Student: A phenylalanine sits in a loop of this target, a COG3650 family protein from Novosphingobium, just between a proline and a tryptophan. How does a nanobody fit around it?

Target: MPGDAADHRPWNGITAQETVHFMGTEPFWNGTVGPRGLTYATPGDEKGETAPVTRFAGRGGVSFSGVLSDKPTTLVVTPGECSDGMSDARYPFIVTLRIGETTLKGCGWTDREPRSRTGG

Starting nanobody: EVQLVESGGGLVQPGGSLRLSCAASGFVPGISSDAWFRQAPGKEREGVSGINTANGRTYYADSVKGRFTISSDNAKNTVYLQMNSLRPEDTAVYYCARVVFRDEGPNYLRLYTYWGKGTLVTVSS

The predicted pose of the binder on its target:
Amino acid sequence: MPGDAADHRPWNGITAQETVHFMGTEPFWNGTVGPRGLTYATPGDEKGETAPVTRFAGRGGVSFSGVLSDKPTTLVVTPGECSDGMSDARYPFIVTLRIGETTLKGCGWTDREPRSRTGG
Amino acid sequence: EVQLVESGGGLVQPGGSLRLSCAASGFVPGISSDAWFRQAPGKEREGVSGINTANGRTYYADSVKGRFTISSDNAKNTVYLQMNSLRPEDTAVYYCARVVFRDEGPNYLRLYTYWGKGTLVTVSS
């Protein structure tokens, strides 16, 4: 949730030095984002593509903007319980990734806010 | 190890239909699904459709929605792609794939893709 109108402070649940790990399953995609940039990987490109990003901390989350495959790209991370839809794992963050006209939804976590790991 | 064998490709006229099959064997632990990809000459391989065989959830690329249907037969460990209303731009080598997220450490889910050899579909008058 974005903060109320009286709370102008940026959300601090993920610091500028932290790496966010993310994944989605419809289709499968994954990557990381943080001080070393955004890496986006797919089944057709498992090593992924890495691009520099600009970070912005809003009141309800953090966003990262850059360019992947010559397309404007924005990754938004917000707090919320997330399920990958295929396992019992629970993830502390919801991730939305826009690459050009494509929007992908998934889940994220950090070292400080890990995913719950269940047996496979 | 995972092995995937596609069949069912061929030559078909525009507007026609084909059904592709993918027989799978082997197991890799992790979060997994089966998928179809295709690669037309001179183009990058693209995802077509995917299915989680445990819960039946499916995905389709916008270019094939309404025309292609993915399904599975878990007893036969086989995944199908029913292709209707075929167009010349559907001409490609179609690959079956098993896609797996493997838990390789506290902060690492690694994506692995296991590919079949492909089956050629040609849509031509």
């Amino acid at each position: 949730m974005p903060g109320d109108a009286a709370d102008h402070r940026p959300w601090n649940g993920i610091t500028a030095q932290e790496t966010v790990h993310f994944m989605g399953t419809e289709p499968f995609w994954n990557g990381t984002v943080g001080p070393r940039g955004l890496t986006y990987a797919t089944p057709g490109d498992e090593k992924g593509e890495t691009a520099p990003v600009t970070r912005f901390a809003g009141r309800g989350g953090v966003s990262f903007s850059g360019v992947l495959s010559d397309k404007p790209t924005t990754l938004v991370v917000t707090p919320g319980e997330c399920s990958d839809g295929m396992s019992d794992a629970r993830y502390p963050f919801i991730v939305t990734l826009r690459i050009g006209e494509t929007t992908l939804k998934g889940c994220g976590w950090t070292d400080r806010e890990p995913r719950s790991r269940t047996g496979g | 190890e995972v092995q995937l064998v596609e069949s069912g490709g061929g030559l078909v006229q525009p507007g026609g239909s084909l059904r592709l099959s993918c027989a799978a064997s082997g197991f890799v632990p992790g979060i997994s699904s089966d998928a179809w990809f295709r690669q037309a000459p001179g183009k990058e391989r693209e995802g077509v459709s995917g299915i989680n065989t445990a819960n039946g959830r499916t995905y389709y690329a916008d270019s094939v929605k309404g025309r292609f249907t993915i399904s599975s037969d878990n007893a036969k460990n086989t995944v199908y792609l029913q292709m209707n209303s075929l167009r010349p731009e559907d001409t490609a080598v179609y690959y079956c794939a098993r896609v797996v997220f493997r838990d390789e450490g506290p902060n690492y889910l690694r994506l692995y893709t296991y590919w079949g050899k492909g089956t050629l579909v040609t849509v031509s008058s």

Tutor: That is the target's Phe28, and the binder's Ser33, Val99 and Phe101 lie against it. Every structure and outcome here is computed, and none is measured. Numbering runs sequentially along each chain, without an antibody scheme. Mutations always belong to the binder, and each mutant is compared with the parent, the best design so far.

Student: What do Leu109 to Val and Tyr112 to Phe do in CDR3?

Tutor: Predicted affinity decreases sharply. In the parent, Leu109 rests on the target's Met23, Trp109 and Arg115, while Tyr112 hardly reaches the target. Valine may be too short for that patch, but the mutant has no reliable pose to confirm it.

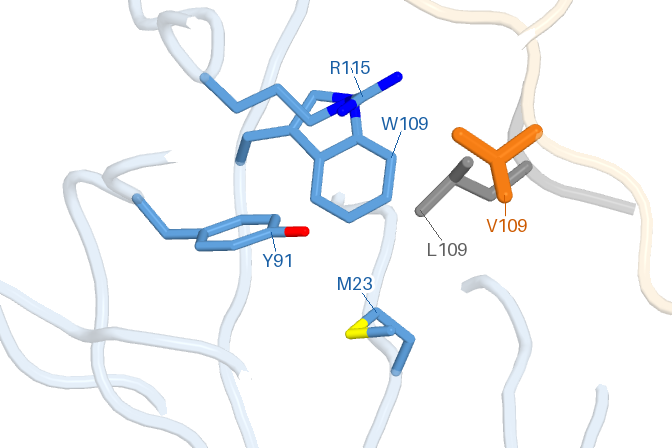
Leu109 to Val near target Met23, Trp109 and Arg115, with old side chains gray, new ones orange and target residues blue. Dashes in these pictures mark polar contacts in a single prediction; some don't hold up in repeat predictions, and the text doesn't count them.

Student: And Val99 to Ala, Asn107 to Leu and Thr113 to Leu?

Tutor: A large predicted loss. Val99 spans the target's Phe28 and Pro43, and Asn107 and Thr113 hydrogen-bond to its Asp111 and Glu46, respectively. Alanine offers less surface and leucine side chains cannot make those bonds, though the pose is too uncertain to separate these effects.

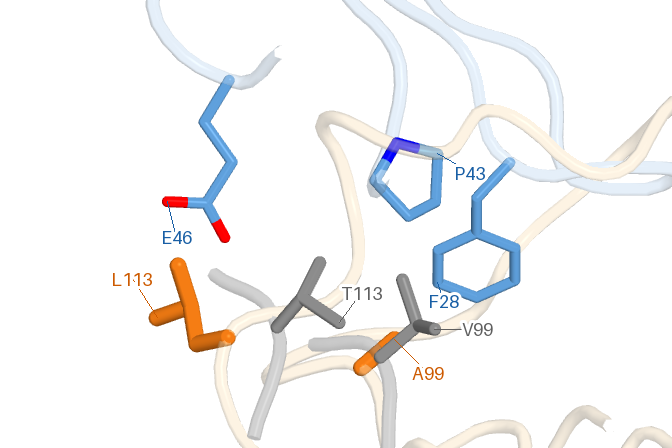
Thr113 to Leu and Val99 to Ala, laid onto the parent's pose, with target Phe28, Pro43 and Glu46.

Student: What about Ser32 to Gly, Asp103 to Gly and Tyr112 to Leu?

Tutor: The modelled interaction gets weaker. Ser32 and Tyr112 make only glancing contact, but Asp103 forms salt bridges with the target's Arg115 and Arg117. Losing that charge is a plausible cause, although no dependable pose emerges.

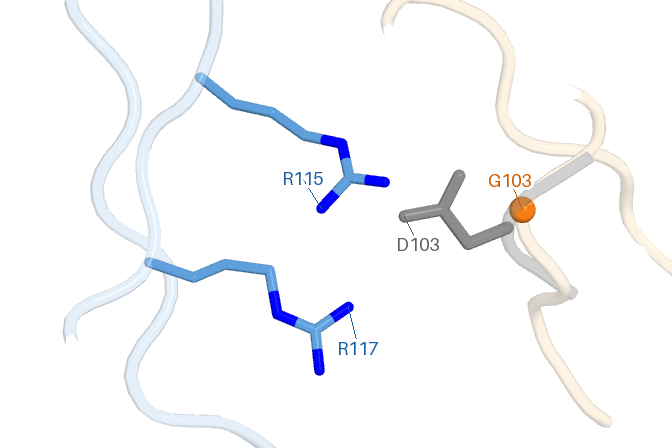
Asp103 to Gly beside target Arg115 and Arg117.

Student: Suppose we combine Arg57 to Gly, Phe101 to Val and Asn107 to Arg.

Tutor: That is expected to reduce affinity greatly. It removes Arg57's salt bridge to the target's Glu26, the ring covering its Met23, Phe28 and Asn30, and the amide bonded to its Asp111. Any of these could matter, and the mutant cannot be placed with confidence.

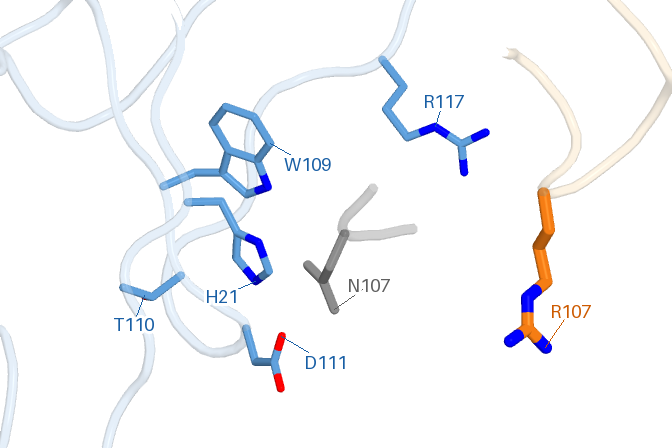
Asn107 to Arg, laid onto the parent's pose, near target His21, Trp109 and Asp111.

Student: How do Val99 to Tyr and Gly105 to Glu fare?

Tutor: Predicted affinity is essentially unchanged, so the parent stays. Tyrosine touches the target's Phe28 and Pro43 as valine does, and Glu105 finds no lasting partner. The binder's Tyr108 gains contact with target His21, while its Asn55 loses a hydrogen bond to target Gly85 and its Thr113 stops packing against target Pro43.

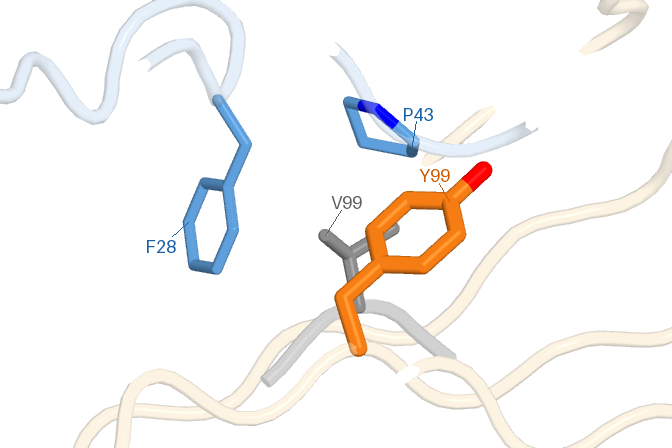
Val99 to Tyr with target Phe28 and Pro43.

Student: What of Tyr59 to Ser, Val100 to Thr and Leu109 to Phe?

Tutor: Predicted affinity decreases, and the pose is unresolved. Serine gives up the ring that lies on the target's Pro27, and a rigid phenylalanine may fit poorly against its Met23 and Trp109. Val100 only brushes the target to begin with.

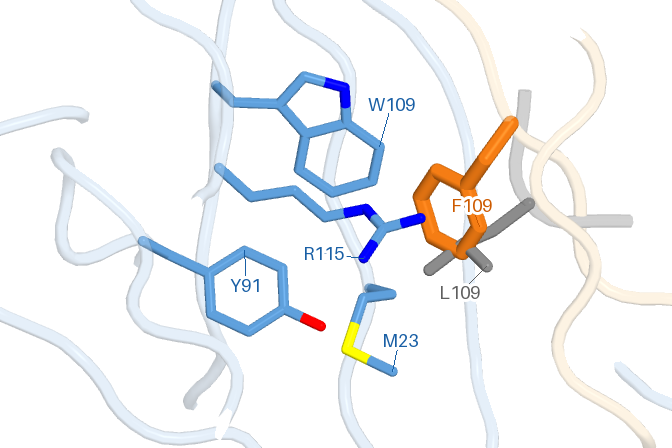
Leu109 to Phe among target Met23, Trp109 and Arg115.

Student: And Ile31 to Leu in CDR1, with Tyr112 to Asn?

Tutor: The modelled interaction gets stronger, and this mutant becomes the parent. Isoleucine touches the target's Met86 and Ser87, whereas leucine settles on Met86 alone, a natural hydrophobic partner. Asn112 remains marginal, and the binder's Pro106 gains a backbone hydrogen bond to target Trp109. These contacts do not reveal which mutation helps.

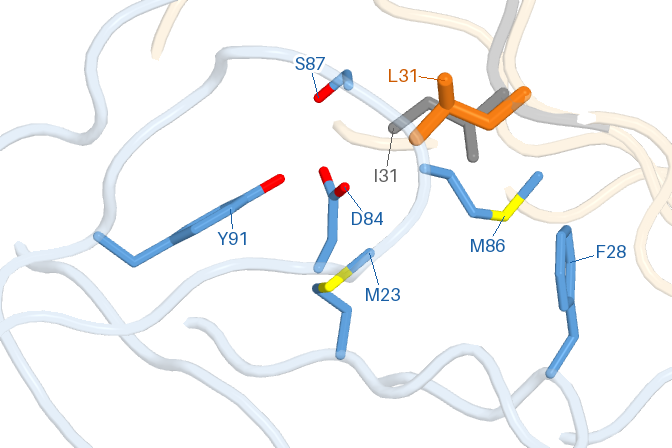
Ile31 to Leu near target Met86 and Ser87.

Student: With those carried forward, what do Asn52 to Val and Gly105 to Asp do?

Tutor: They bring a predicted loss. Val52 still touches the target's Met86, but Asp105 lacks the backbone hydrogen bond that glycine now makes to its Arg115. The bond from binder Pro106 goes too, despite new target contacts for binder Arg57. Glycine's flexibility may suit this CDR3 conformation, although glutamate is tolerated in the earlier mutant.

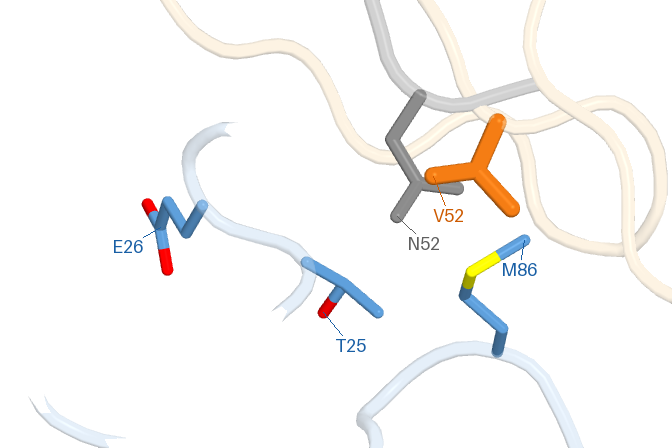
Asn52 to Val near target Thr25, Glu26 and Met86.

Student: What if Asn52 to Val comes with Leu31 to Pro instead?

Tutor: The modelled interaction gets much weaker. Val52 again meets the target's Met86, but Pro31 scarcely reaches it, and CDR3 loses contacts with target His21 and Trp29. Proline is short and constrains the backbone, so it probably replaces leucine poorly.

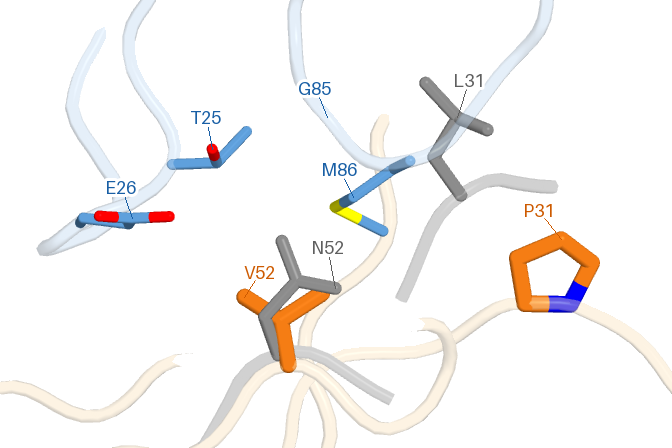
Leu31 to Pro and Asn52 to Val, with the parent laid onto the new pose, near target Glu26 and Met86.

Student: How about Leu31 to Gln, Asp103 to Phe and Pro106 to Ala?

Tutor: These are expected to reduce affinity. The polar Gln31 leaves the target's Met86 for its Ser87. Phe103 lies against target Trp109 and Arg115 but cannot form salt bridges, and Ala106 lacks proline's backbone bond to that tryptophan, although binder Asn107 picks one up. The added packing apparently fails to cover the losses.

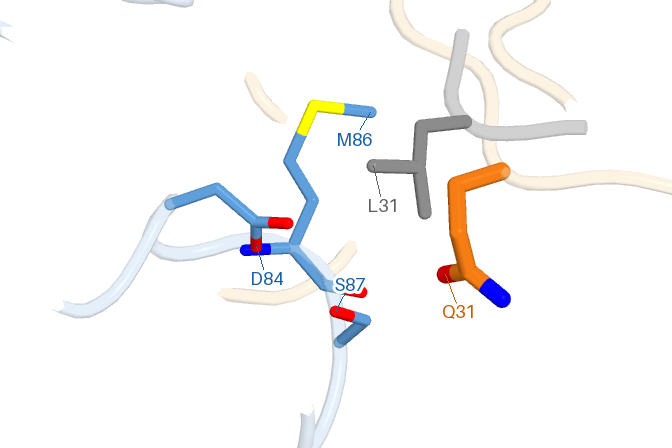
Leu31 to Gln beside target Asp84, Met86 and Ser87.

Student: Then Leu31 to Tyr, Ala54 to Asp and Asn107 to Ser?

Tutor: Predicted affinity decreases steeply. Tyr31 also shifts from the target's Met86 to its Ser87, and binder Asn52 loses that methionine too. Ser107 keeps the hydrogen bonds to target His21 and Asp111 but no longer packs against the histidine. Position 54 has no steady contact either way. Uncovering the methionine may be part of the cost.

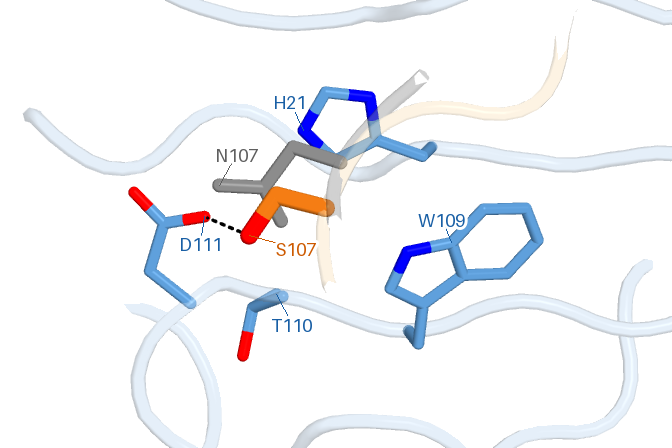
Asn107 to Ser with target His21, Trp109 and Asp111.

Student: What happens with Tyr108 to Asp and Thr113 to Arg?

Tutor: The predicted loss is large. Arg113 gains a salt bridge to the target's Glu46, but gives up threonine's backbone and side-chain hydrogen bonds to it. Position 108 stays peripheral, and binder Phe101 loses target Trp29. An exposed salt bridge may be worth less than a compact pair of hydrogen bonds.

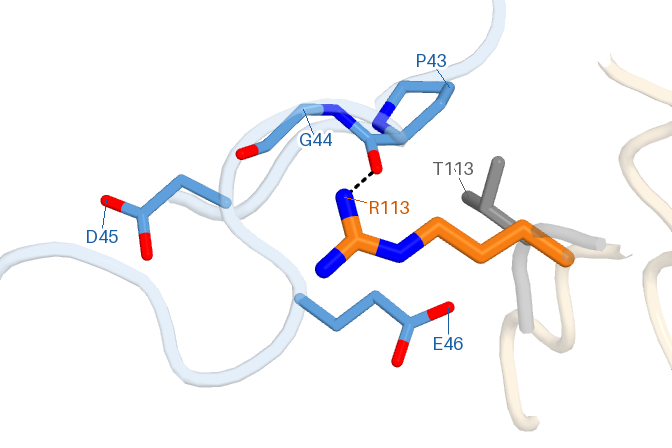
Thr113 to Arg near target Pro43 and Glu46.

Student: And Asn52 to Asp, Tyr59 to Trp and Asn112 to His?

Tutor: The modelled interaction holds about level, and the parent is retained. Asp52 stays on the target's Met86. Trp59 keeps its Pro27 but loses tyrosine's contact with its Glu26, while His112 adds a hydrogen bond to its Glu46. Gains and losses may simply cancel.

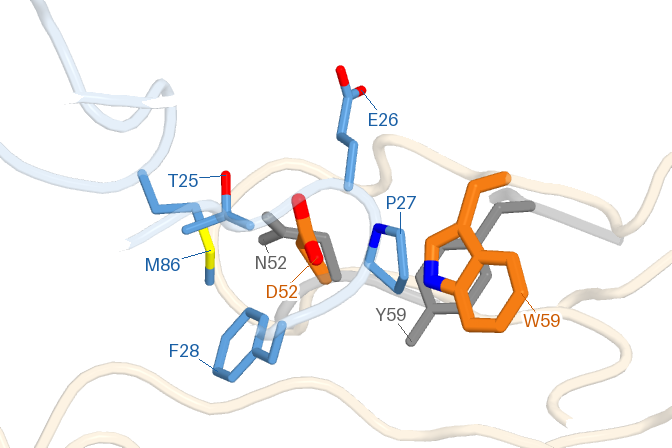
Asn52 to Asp and Tyr59 to Trp near target Glu26, Pro27 and Met86.

Student: What do Ser32 to Ile, Asn55 to Thr and Leu109 to Met give?

Tutor: A decrease in predicted affinity. Ile32 adds no real contact, and Thr55 loses asparagine's hydrogen bond to the backbone of target Gly85. Met109 still covers the target's Met23 and Trp109 and reaches its Arg115, but lacks leucine's backbone bond to its Asn30. Similar greasiness apparently does not guarantee the same loop placement.

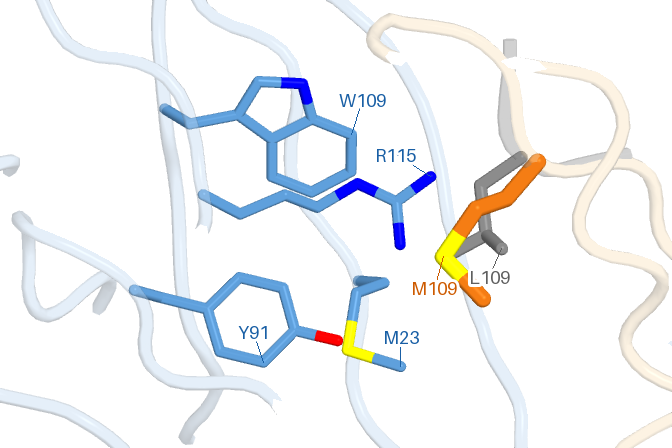
Leu109 to Met with target Met23, Trp109 and Arg115.

Student: How do Ser32 to Val, Phe101 to Trp and Pro106 to Leu turn out?

Tutor: They are expected to reduce affinity severely. Phe101 nestles among the target's Met23, Phe28, Trp29 and Asn30, where a larger ring may not fit. Replacing Pro106 could also loosen the backbone that bonds to target Trp109. With no trustworthy pose, both ideas are inferences.

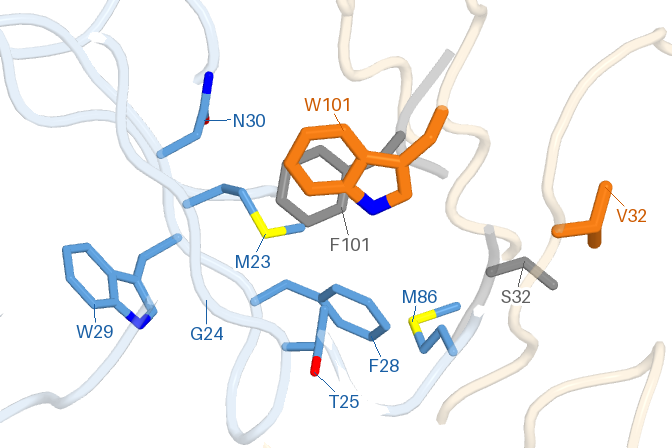
Phe101 to Trp and Ser32 to Val near target Met23, Phe28, Trp29 and Asn30.

Student: What about Tyr59 to Asn with Val99 to Trp?

Tutor: The modelled interaction gets far weaker. Asn59 lets go of the target's Glu26 and Pro27. Trp99 keeps its Phe28 and Pro43, but binder Phe37, Asn55 and Pro106 each lose a contact. Since tyrosine is tolerated at 99, the missing ring at 59 is a reasonable suspect, though tryptophan may also be too large.

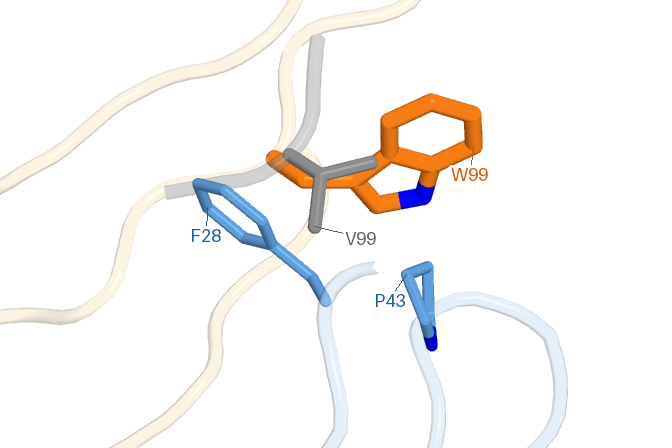
Val99 to Trp with target Phe28 and Pro43.

Student: And Asn52 to Leu, Asn55 to Gln and Phe101 to Trp?

Tutor: Predicted affinity decreases greatly, and no convincing pose forms. Asn52 normally touches the target's Met86, and the longer Gln55 may miss the bond to its Gly85. Both mutants carrying Trp101 fare badly, which suggests crowding beside target Phe28 without isolating it.

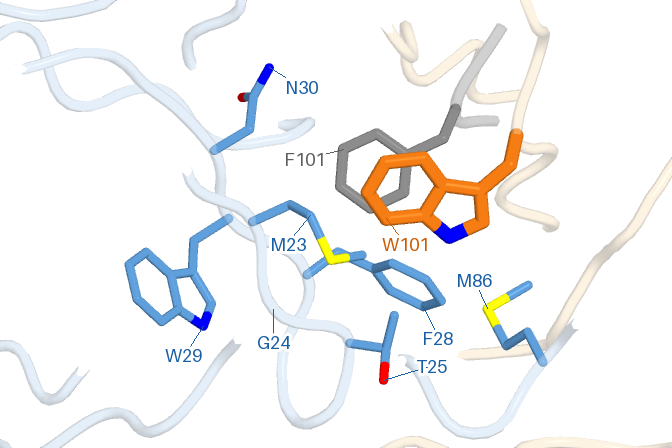
Phe101 to Trp among target Met23, Phe28, Trp29 and Asn30.

Student: What comes of Ser33 to Ala, Asn52 to Leu and Tyr108 to Glu?

Tutor: They are expected to enhance affinity, and all three are kept. Ala33 meets the target's Phe28 without serine's hydroxyl, and Leu52 extends across its Met86 and Glu26. Glu108 has no steady contact, while binder Trp115 regains target Pro43. Better nonpolar packing is a plausible reason, though no single mutation can claim it. Leu52 alone probably does not explain the previous mutant's loss.

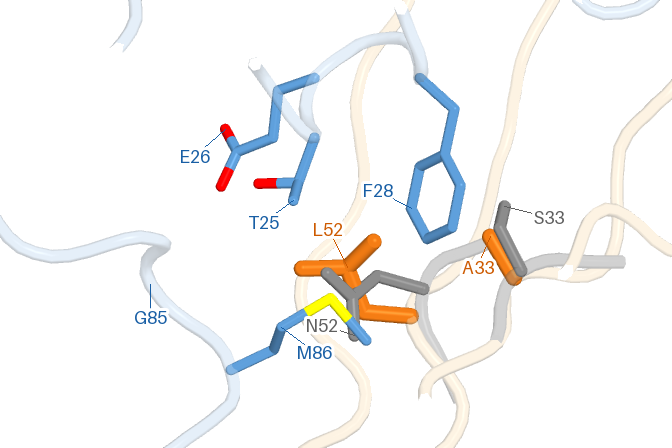
Asn52 to Leu and Ser33 to Ala near target Glu26, Phe28 and Met86.

Student: Which design is best overall?

Tutor: This last mutant, which carries Ile31 to Leu, Ser33 to Ala, Asn52 to Leu, Tyr108 to Glu and Tyr112 to Asn. Its predicted affinity is far above that of the starting nanobody, and its interface is modelled with confidence.

Final nanobody: EVQLVESGGGLVQPGGSLRLSCAASGFVPGLSADAWFRQAPGKEREGVSGILTANGRTYYADSVKGRFTISSDNAKNTVYLQMNSLRPEDTAVYYCARVVFRDEGPNELRLNTYWGKGTLVTVSS

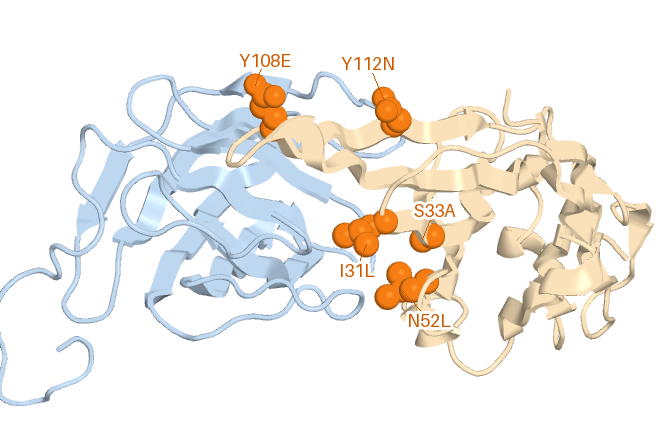
The whole final complex, with the target pale blue, the binder pale orange and side chains that differ from the start as orange spheres.

Student: So what does this target want from a binder?

Tutor: The predictions favor a closely fitted nonpolar centre. Around the target's Phe28, that means a small residue at binder position 33, valine or perhaps tyrosine at 99, and phenylalanine at 101. Leucines at 31 and 52 suit the target's Met86, leucine at 109 suits its Met23 and Trp109, and an aromatic ring at 59 suits its Pro27. The binder's Phe37, Leu111 and Trp115 help cover target Pro43.

Around that centre, they favor specific polar pairs: binder Arg57 with target Glu26, binder Asp103 with target Arg115 and Arg117, and hydrogen bonds from binder Asn55, Asn107 and Thr113 to target Gly85, Asp111 and Glu46, respectively. Keeping Gly105 and Pro106 preserves CDR3's backbone bonds, while positions 108 and 112 have more latitude.

Because the mutations come in groups, the cautions are tentative. The predictions argue against tryptophan at 101, valine at 52, proline or polar residues at 31, small residues at 59, replacing Leu109, and trading a well-placed hydrogen bond or salt bridge for bulk.